# Shaping an antibody Fv against a SnoaL-like domain

The target, a SnoaL-like domain-containing protein from Bacteroidota: METMNLPEVVSELVKAQNRHDSIVYANCFAETAVVVDEGQTYNGRTEIERWIKNANENYKIIMKPVRYTETGLTGVLSAEVSGSFDGSPLVLHYHLVFIDGFIQSLKVSI

The starting Fv: VH: EVTLKESGPALVKPTQTLTLTCTFSGFSVSEGGLRAGWIRQPPGKALEWLANIYWDDDKSYNPSLKNRLTISKDTSKNQVVLTMTNMDPVDTATYYCARRAYGLLIVWGQGTMVTVSS VL: DIQMTQSPSSLSASVGDRVTITCLASEDISNELAWYQQKPGKAPKLLIYAAGDLLSGVPSRFSGSGSGTDYTLTISSLQPEDFATYYCQQLYTTPYTFGGGTKVEIK

In silico complex, binder last:
Amino acid sequence: METMNLPEVVSELVKAQNRHDSIVYANCFAETAVVVDEGQTYNGRTEIERWIKNANENYKIIMKPVRYTETGLTGVLSAEVSGSFDGSPLVLHYHLVFIDGFIQSLKVSI
Amino acid sequence: EVTLKESGPALVKPTQTLTLTCTFSGFSVSEGGLRAGWIRQPPGKALEWLANIYWDDDKSYNPSLKNRLTISKDTSKNQVVLTMTNMDPVDTATYYCARRAYGLLIVWGQGTMVTVSS
Amino acid sequence: DIQMTQSPSSLSASVGDRVTITCLASEDISNELAWYQQKPGKAPKLLIYAAGDLLSGVPSRFSGSGSGTDYTLTISSLQPEDFATYYCQQLYTTPYTFGGGTKVEIK
Repeated sequence: METMNLPEVVSELVKAQNRHDSIVYANCFAETAVVVDEGQTYNGRTEIERWIKNANENYKIIMKPVRYTETGLTGVLSAEVSGSFDGSPLVLHYHLVFIDGFIQSLKVSI
Repeated sequence: EVTLKESGPALVKPTQTLTLTCTFSGFSVSEGGLRAGWIRQPPGKALEWLANIYWDDDKSYNPSLKNRLTISKDTSKNQVVLTMTNMDPVDTATYYCARRAYGLLIVWGQGTMVTVSS
Repeated sequence: DIQMTQSPSSLSASVGDRVTITCLASEDISNELAWYQQKPGKAPKLLIYAAGDLLSGVPSRFSGSGSGTDYTLTISSLQPEDFATYYCQQLYTTPYTFGGGTKVEIK
């Protein structure tokens, strides 16, 4: 199995997700970053940390990257996401915008 | 396994308020993973999304109906509750609750038929 | 609101036939589209998400394709249990609208 070439911050995000480390996960984001997940918006690292901590506590999410595409300062990570939620596993798409090596925005979608 | 069951009146008169409950089994509505919604289907017609509720009590409503809808949870009864005011014969439908994952409607209740007539 | 137009509204087919159903969105929905199967008297059942990803346990004769505004559900070899009504749903933006449905009937 060949390792996918991910930007450093995205590789760190996946590792933090799989260790369920909400602090390291949130630190991948810029201070002013925004996450949109299931139509809900989380502004800034503090809200993002709380969001992912809740997901980690309830679902024990494991991300397996499947595909990554990048255009300029945007990227889309497609990952098989498994956990204790109904319908697991699902392939989800992480739509990323980068600034200065940090994630400025993330939209999680099907 | 998580299952959902809708309950409510089969017959409602025009102008009355409809209250429907969705009872969860195998999952607590007080858990931080709650993501649920209501969908309706008039006889022989398409499905229509009504409302969603999330674990942090955030809510979203179909804009065409938002003045008439309220979604909430009742943790003492392990239920998600939908209230719809000013019922009209056009609101006659089967009402479903469903559990969501990343927007997808994965676990559905069996549905409950509500008829609105004089 | 995003309008979802399904076609055909109904079709008749025989066991073994290839069936194709289309769903057109009034604007780009970026593959945020689901397909549901509904049998009479029952709740809808999710088959396909993200335009082409099969939910675990769904038979491989079901496939989805498309992008942008144009989406297709295909059943490669129709089975007796596939006679049902099929709905698409966009999950791109609220309200999360459904298509009008396609009823697949036995010929």

The site on the target combined a polar stretch (Asp37, Glu38, Gln40), a helix bearing Asn54, Asn58 and Tyr59, a loop around Phe85 and Asp86, and a hydrophobic surface including Leu90, Val91, Leu92, Val108 and Ile110. Numbering is sequential along each chain, with no antibody scheme applied.

All structures and effects here were computed, and none was measured by experiment. Each mutant was made from, and compared with, the incumbent, meaning the best design up to that point.

## The heavy-chain loops and the light-chain flank

The first mutant had three heavy-chain mutations: asparagine in place of Tyr54, methionine in place of Tyr102 and tyrosine in place of Leu104. Tyr54, in CDR-H2, had hydrogen-bonded to the backbone of target Glu38 and rested against Gln40. In CDR-H3, Tyr102 had sat among target Glu38, Phe85, Leu92 and Val108, and Leu104 against target Leu90 and Ile110.

The prediction flagged a large affinity loss, and the starting design stayed. The mutant could not be placed reliably on the target, so no contacts showed which mutation was responsible.

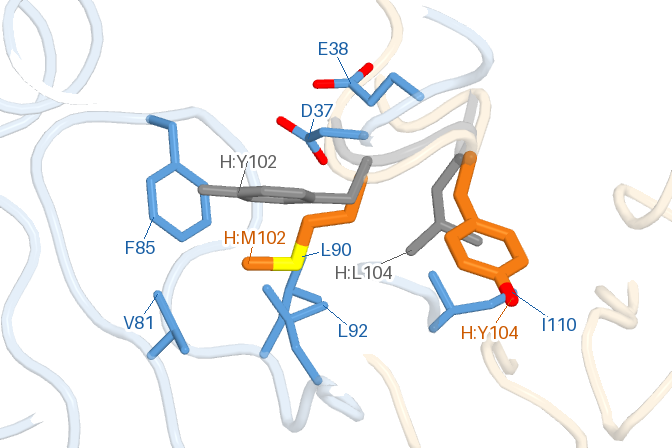
Heavy-chain methionine in place of Tyr102 and tyrosine in place of Leu104, overlaid on the starting pose, with old side chains gray, new ones orange and target residues, including Glu38, Phe85 and Ile110, blue. Throughout, dashed lines are the polar contacts of just the one model drawn; the discussion ignores those that don't recur across predictions.

The next mutant put aspartate in place of heavy-chain Tyr54 and, in the light chain, tyrosine in place of both Glu32 and Asp53 and phenylalanine in place of Leu55. Light-chain Glu32, in CDR-L1, had formed a salt bridge with target Lys107 and touched Ile110. In CDR-L2, Asp53 had grazed target Val91, and Leu55 had lain against target Gly87.

Edited this way, the Fv was predicted to bind more strongly, and it became the incumbent. Light-chain Tyr32 gave up the salt bridge but kept target Ile110, light-chain Tyr53 covered target Val91 and His93, and light-chain Phe55 reached target Leu90 as well as Gly87. Heavy-chain Asp54 made no lasting contact. Elsewhere the heavy chain lost contacts with target Gln40, Asn54 and Tyr59, but gained packing against Asp86 and hydrogen bonds to Asp37 and the Glu38 backbone. Aromatic rings probably suited the largely hydrophobic surface better than acids had, though no single mutation could be credited.

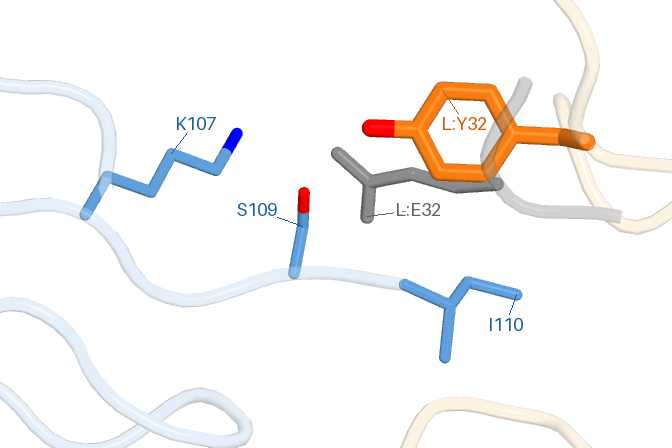
Tyrosine in place of light-chain Glu32, beside target Lys107, Ser109 and Ile110.

Then came tryptophan in place of light-chain Tyr32, which had leaned on target Ile110. With it, the modelled Fv fell far short of the incumbent and had no dependable binding orientation. The double ring may have been too bulky for a space that had accepted glutamate and tyrosine.

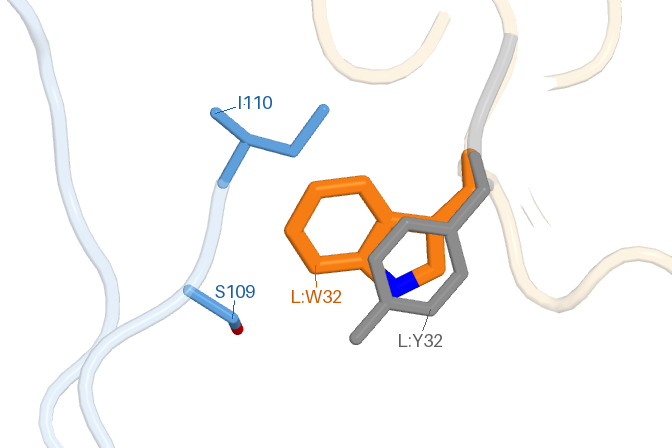
Tryptophan in place of light-chain Tyr32, overlaid on the incumbent's pose near target Ser109 and Ile110.

## Around the target's acidic residues

Lysine was tried in place of heavy-chain Tyr102. In the incumbent, this tyrosine hydrogen-bonded to target Asp37 and, through its own backbone, to Glu38, while nestling against both and against Leu92, Val108 and Ile110.

As far as predicted binding went, the mutation was severely detrimental, leaving no trustworthy model of the complex. A positive charge looks attractive beside two acids, but a thin, flexible lysine presumably could not replace a ring that spanned polar and hydrophobic surfaces.

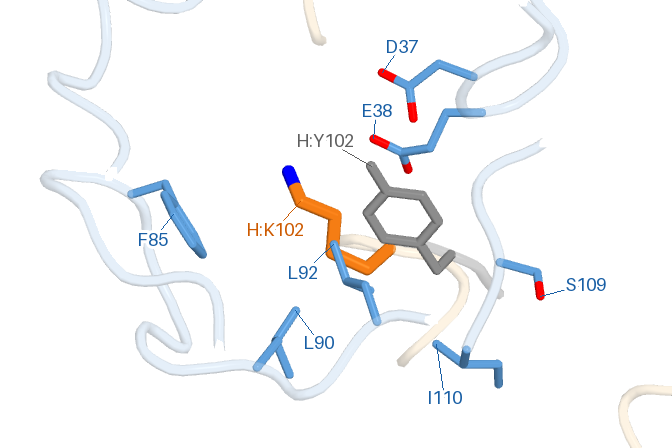
Lysine in place of heavy-chain Tyr102, overlaid on the incumbent's pose among target Asp37, Glu38, Leu92 and Ile110.

Another mutant combined lysine in place of heavy-chain Arg35, asparagine in place of heavy-chain Asp56 and histidine in place of light-chain Tyr53. The arginine, in CDR-H1, had held target Glu38 by a salt bridge, packing and a hydrogen bond to its backbone. The aspartate had hydrogen-bonded to target Gln40, and the tyrosine had covered target Val91 and His93.

For this combination, the prediction was looser binding. Both hydrogen bonds survived, but the lysine made no salt bridge, and the histidine reached only target Val91. Either loss could explain the result, suggesting that even conservative swaps can sacrifice useful reach.

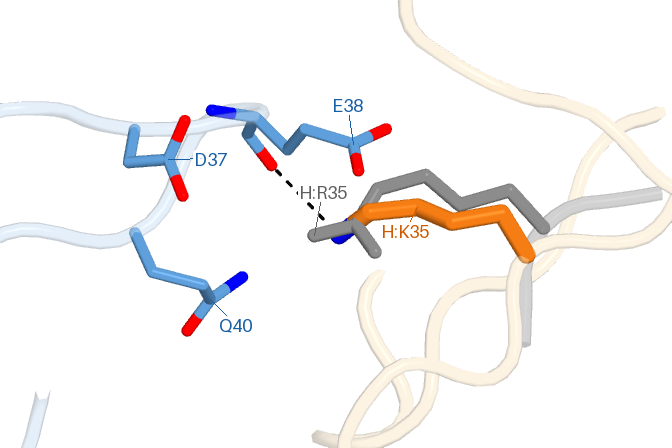
Lysine in place of heavy-chain Arg35, with target Asp37, Glu38 and Gln40.

Next was arginine in place of heavy-chain Ile106, a CDR-H3 residue that had pressed against target Asp86. Predicted binding went down sharply, and no reliable complex emerged. Despite the nearby acid, the position may have lacked room for a long, charged side chain.

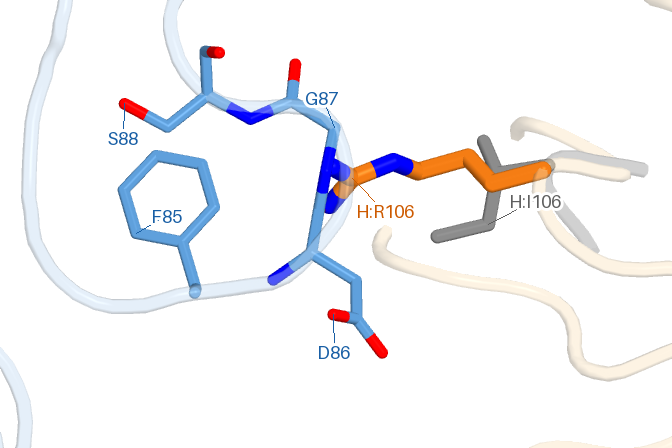
Arginine in place of heavy-chain Ile106, overlaid on the incumbent's pose beside target Phe85, Asp86, Gly87 and Ser88.

## CDR-L2 and CDR-H2

Valine went in place of light-chain Ala50, which had touched target Ile110. This was flagged as a possible affinity loss and was not kept. The valine touched the same residue, so the contacts did not explain the drop, though crowding by its branched side chain was plausible.

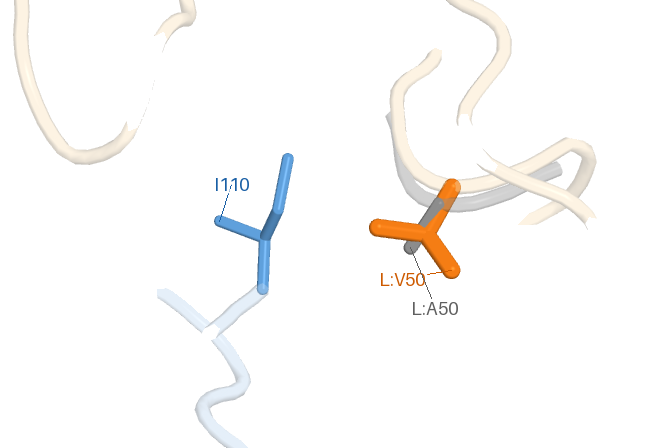
Valine in place of light-chain Ala50, next to target Ile110.

Threonine was then put in place of heavy-chain Asp56, a hydrogen-bond partner of target Gln40. So edited, the Fv was expected to bind about as strongly as before, and the incumbent stayed. The threonine kept the bond and added packing, while heavy-chain Asp54 gained its own bond to target Gln40. Extra contacts at this spot apparently counted for little.

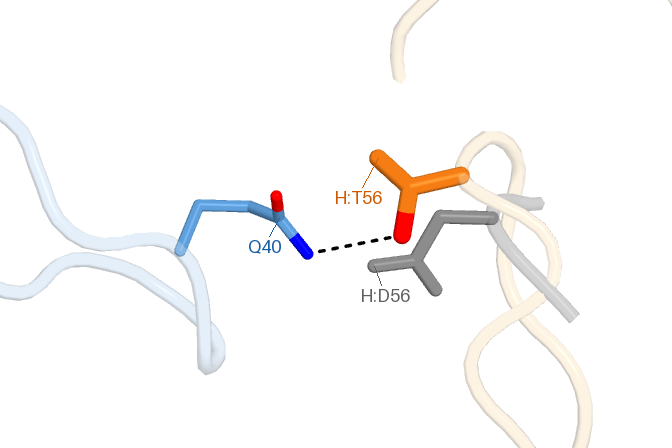
Threonine in place of heavy-chain Asp56, next to target Gln40.

## CDR-H3 and the adjoining light-chain surface

The following mutant carried lysine in place of heavy-chain Arg99, aspartate in place of heavy-chain Tyr102 and arginine in place of light-chain Tyr53. Heavy-chain Arg99 had formed a salt bridge with target Asp86, while the tyrosines had occupied their sites at target Asp37 and Val91, respectively.

With these mutations, the Fv was predicted to underperform the incumbent by a wide margin, and its placement became uncertain. Putting an acid beside target Asp37 and Glu38 while removing a ring was a likely cause, although the other mutations may have contributed.

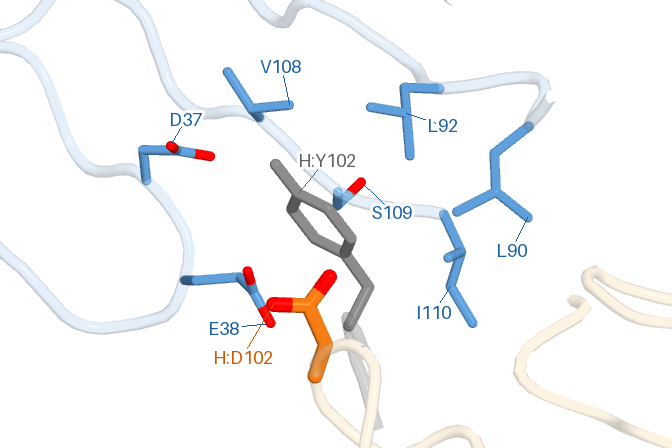
Aspartate in place of heavy-chain Tyr102, overlaid on the incumbent's pose among target Asp37, Glu38, Leu92 and Val108.

Tyrosine in place of heavy-chain Leu104 returned, now paired with valine in place of light-chain Tyr53. The leucine had rested on target Ile110, and the light-chain tyrosine on target Val91 and His93. For computed binding, the pair was strongly detrimental and gave no credible complex. Both mutants with heavy-chain Tyr104 had now fared badly, hinting at a poor fit for that ring, but it was never tested alone.

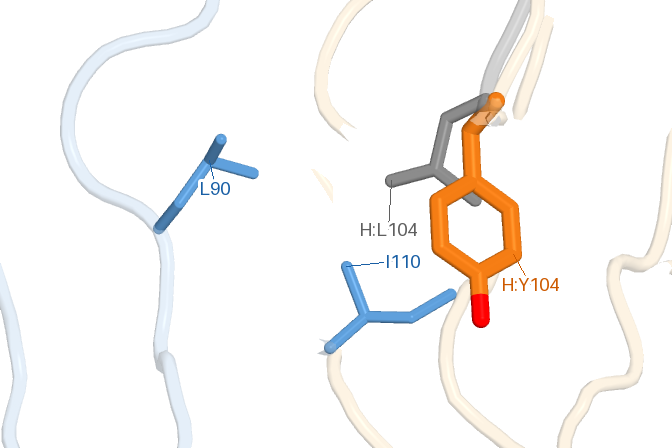
Tyrosine in place of heavy-chain Leu104, overlaid on the incumbent's pose near target Leu90 and Ile110.

Lysine was tried in place of heavy-chain Ala101, which had only brushed target Glu38. Here the prediction was tighter binding, and the mutant became the incumbent. The lysine formed a salt bridge with target Glu38 and lay against Phe85. A longer side chain probably filled space that alanine had left empty, although the contributions of charge and packing could not be separated.

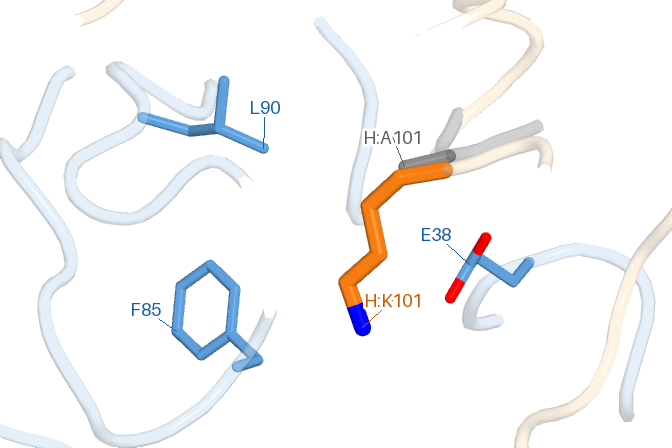
Lysine in place of heavy-chain Ala101, with target Glu38, Phe85 and Leu90.

The next mutant had serine in place of heavy-chain Tyr102, alanine in place of heavy-chain Leu104 and methionine in place of light-chain Tyr53. Between them, the old residues had contacted target Asp37, Glu38, His93 and much of the hydrophobic surface. Modelled binding dropped steeply, with no well-defined complex to inspect. Shrinking two CDR-H3 side chains together likely removed much of the central packing.

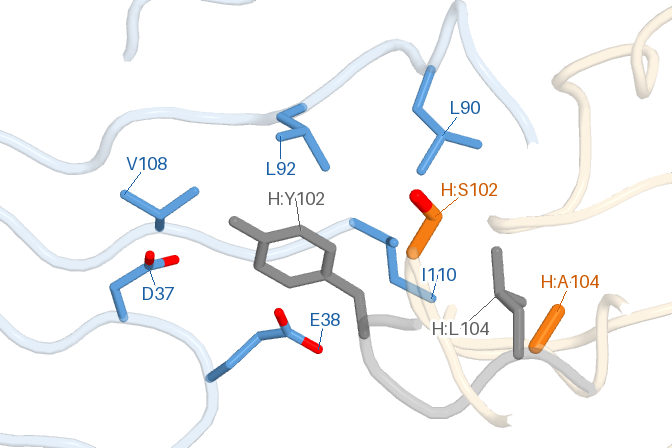
Heavy-chain serine in place of Tyr102 and alanine in place of Leu104, overlaid on the incumbent's pose near target Asp37, Glu38, Leu92 and Ile110.

## Target Gln40, the helix and the Phe85 loop

Asparagine in place of heavy-chain Asp56, which had hydrogen-bonded to target Gln40, was now tested alone. It was flagged as probably making no difference to affinity, and the incumbent stayed. The bond persisted, so the charge seemed dispensable. This also suggested that the earlier triple mutant containing it had suffered from its other mutations.

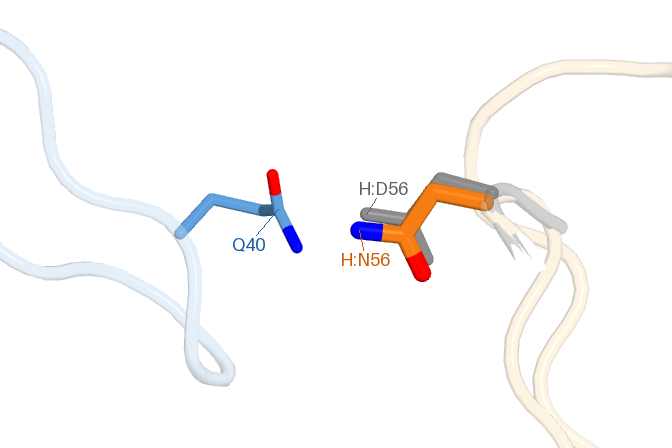
Asparagine in place of heavy-chain Asp56, next to target Gln40.

Three heavy-chain mutations followed: tyrosine in place of Gly33, valine in place of Trp55 and leucine in place of Lys101. The glycine had just skimmed target Tyr59, the tryptophan had no consistent partner, and the lysine had engaged target Glu38 and Phe85.

With these changes the Fv was predicted to bind more strongly, and it took over as incumbent. Heavy-chain Tyr33 hydrogen-bonded to target Asn58, heavy-chain Val55 met target Gln40, and heavy-chain Leu101 settled against target Phe85 and Leu90. Light-chain Ser56 gained a bond to the backbone of target Ser88, while light-chain Phe55 lost target Leu90. The lysine's salt bridge was evidently not essential, and reaching target Phe85 may have been what mattered there. The gain itself could not be assigned to one mutation.

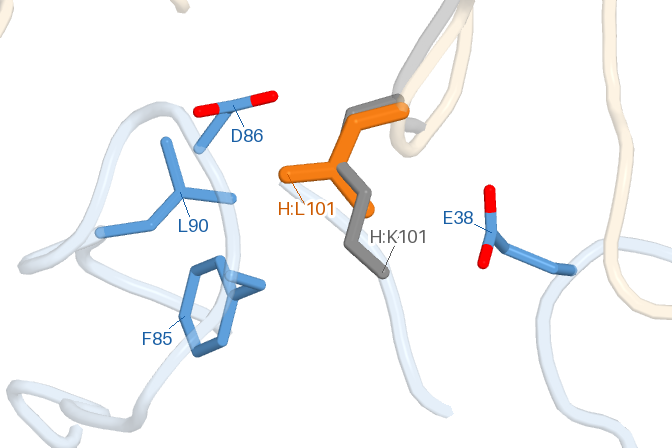
Leucine in place of heavy-chain Lys101, with target Glu38, Phe85, Asp86 and Leu90.

In CDR-H1, aspartate went in place of heavy-chain Glu31 and isoleucine in place of heavy-chain Gly32, neither of which had kept any contact with the target. With the pair in place, the modelled Fv appeared to outbind the incumbent and replaced it. The aspartate only grazed target Tyr59, as the isoleucine did target Asn54, but heavy-chain Tyr33 now packed against target Tyr59. The benefit may have been indirect, through the way the loop presented that tyrosine.

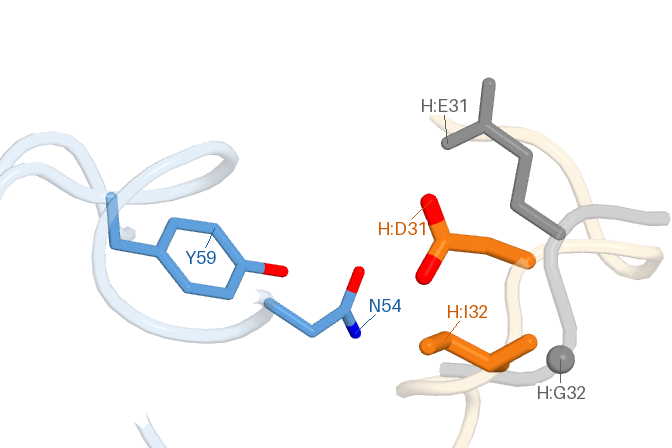
Heavy-chain aspartate in place of Glu31 and isoleucine in place of Gly32, near target Asn54 and Tyr59.

Lysine in place of heavy-chain Tyr102 was then combined with histidine in place of light-chain Phe55. The tyrosine had added target Leu90 to its earlier contacts, and the phenylalanine had lain on target Gly87. In terms of predicted binding, this was highly detrimental, and the Fv could not be positioned with confidence. The lysine had done similar damage alone, so the histidine's effect remained unknown.

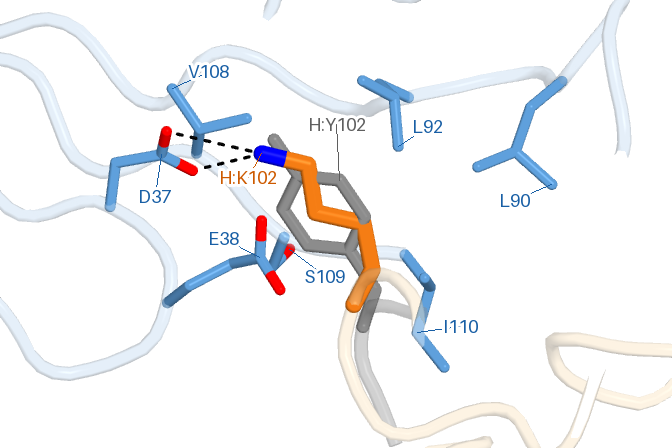
Lysine in place of heavy-chain Tyr102, among target Asp37, Glu38, Leu90, Leu92 and Ile110.

## The interface as a whole

The best design overall, predicted to bind far better than the start, was: VH: EVTLKESGPALVKPTQTLTLTCTFSGFSVSDIYLRAGWIRQPPGKALEWLANIDVDDDKSYNPSLKNRLTISKDTSKNQVVLTMTNMDPVDTATYYCARRLYGLLIVWGQGTMVTVSS VL: DIQMTQSPSSLSASVGDRVTITCLASEDISNYLAWYQQKPGKAPKLLIYAAGYLFSGVPSRFSGSGSGTDYTLTISSLQPEDFATYYCQQLYTTPYTFGGGTKVEIK

It carried forward heavy-chain Asp31, Ile32, Tyr33, Asp54, Val55 and Leu101, and light-chain Tyr32, Tyr53 and Phe55.

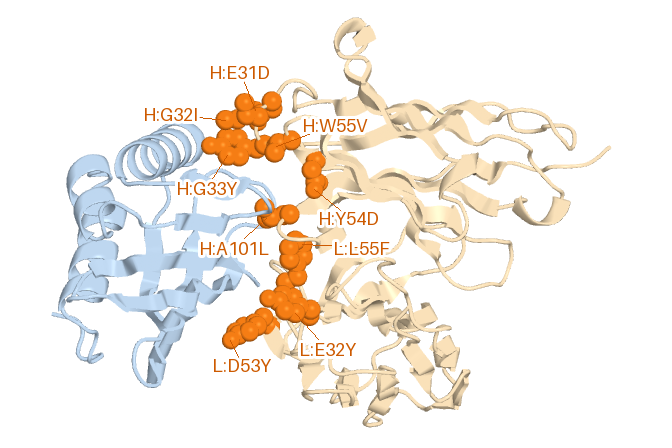
The final complex, with the target pale blue, the Fv pale orange and side chains that differ from the start as orange spheres.

The predictions favored a binder centered on heavy-chain Tyr102, which hydrogen-bonded to the target's acidic stretch while covering its hydrophobic surface. Around it, aliphatic heavy-chain residues filled the space: Leu101 at target Phe85 and Leu90, Leu104 at target Ile110, and Ile106 at target Asp86. Heavy-chain Arg35 supplied the salt bridge to target Glu38, and heavy-chain Tyr33 reached the helix. In the light chain, the favored arrangement kept Tyr49 at target Leu90 and Val91, a small residue at position 50, and single aromatic rings at 32, 53 and 55, although those rings arrived as a group.

The predictions argued against replacing heavy-chain Tyr102, since every mutant lacking it fared far worse. They also disfavored arginine at heavy-chain 106, tryptophan at light-chain 32 and valine at light-chain 50. Replacing heavy-chain Arg35 or Leu104, or light-chain Tyr53, looked risky, though only in combinations, while small polar swaps at heavy-chain 56 changed little. A nearby acid on the target was not reason enough to trade a well-packed side chain for a positive charge.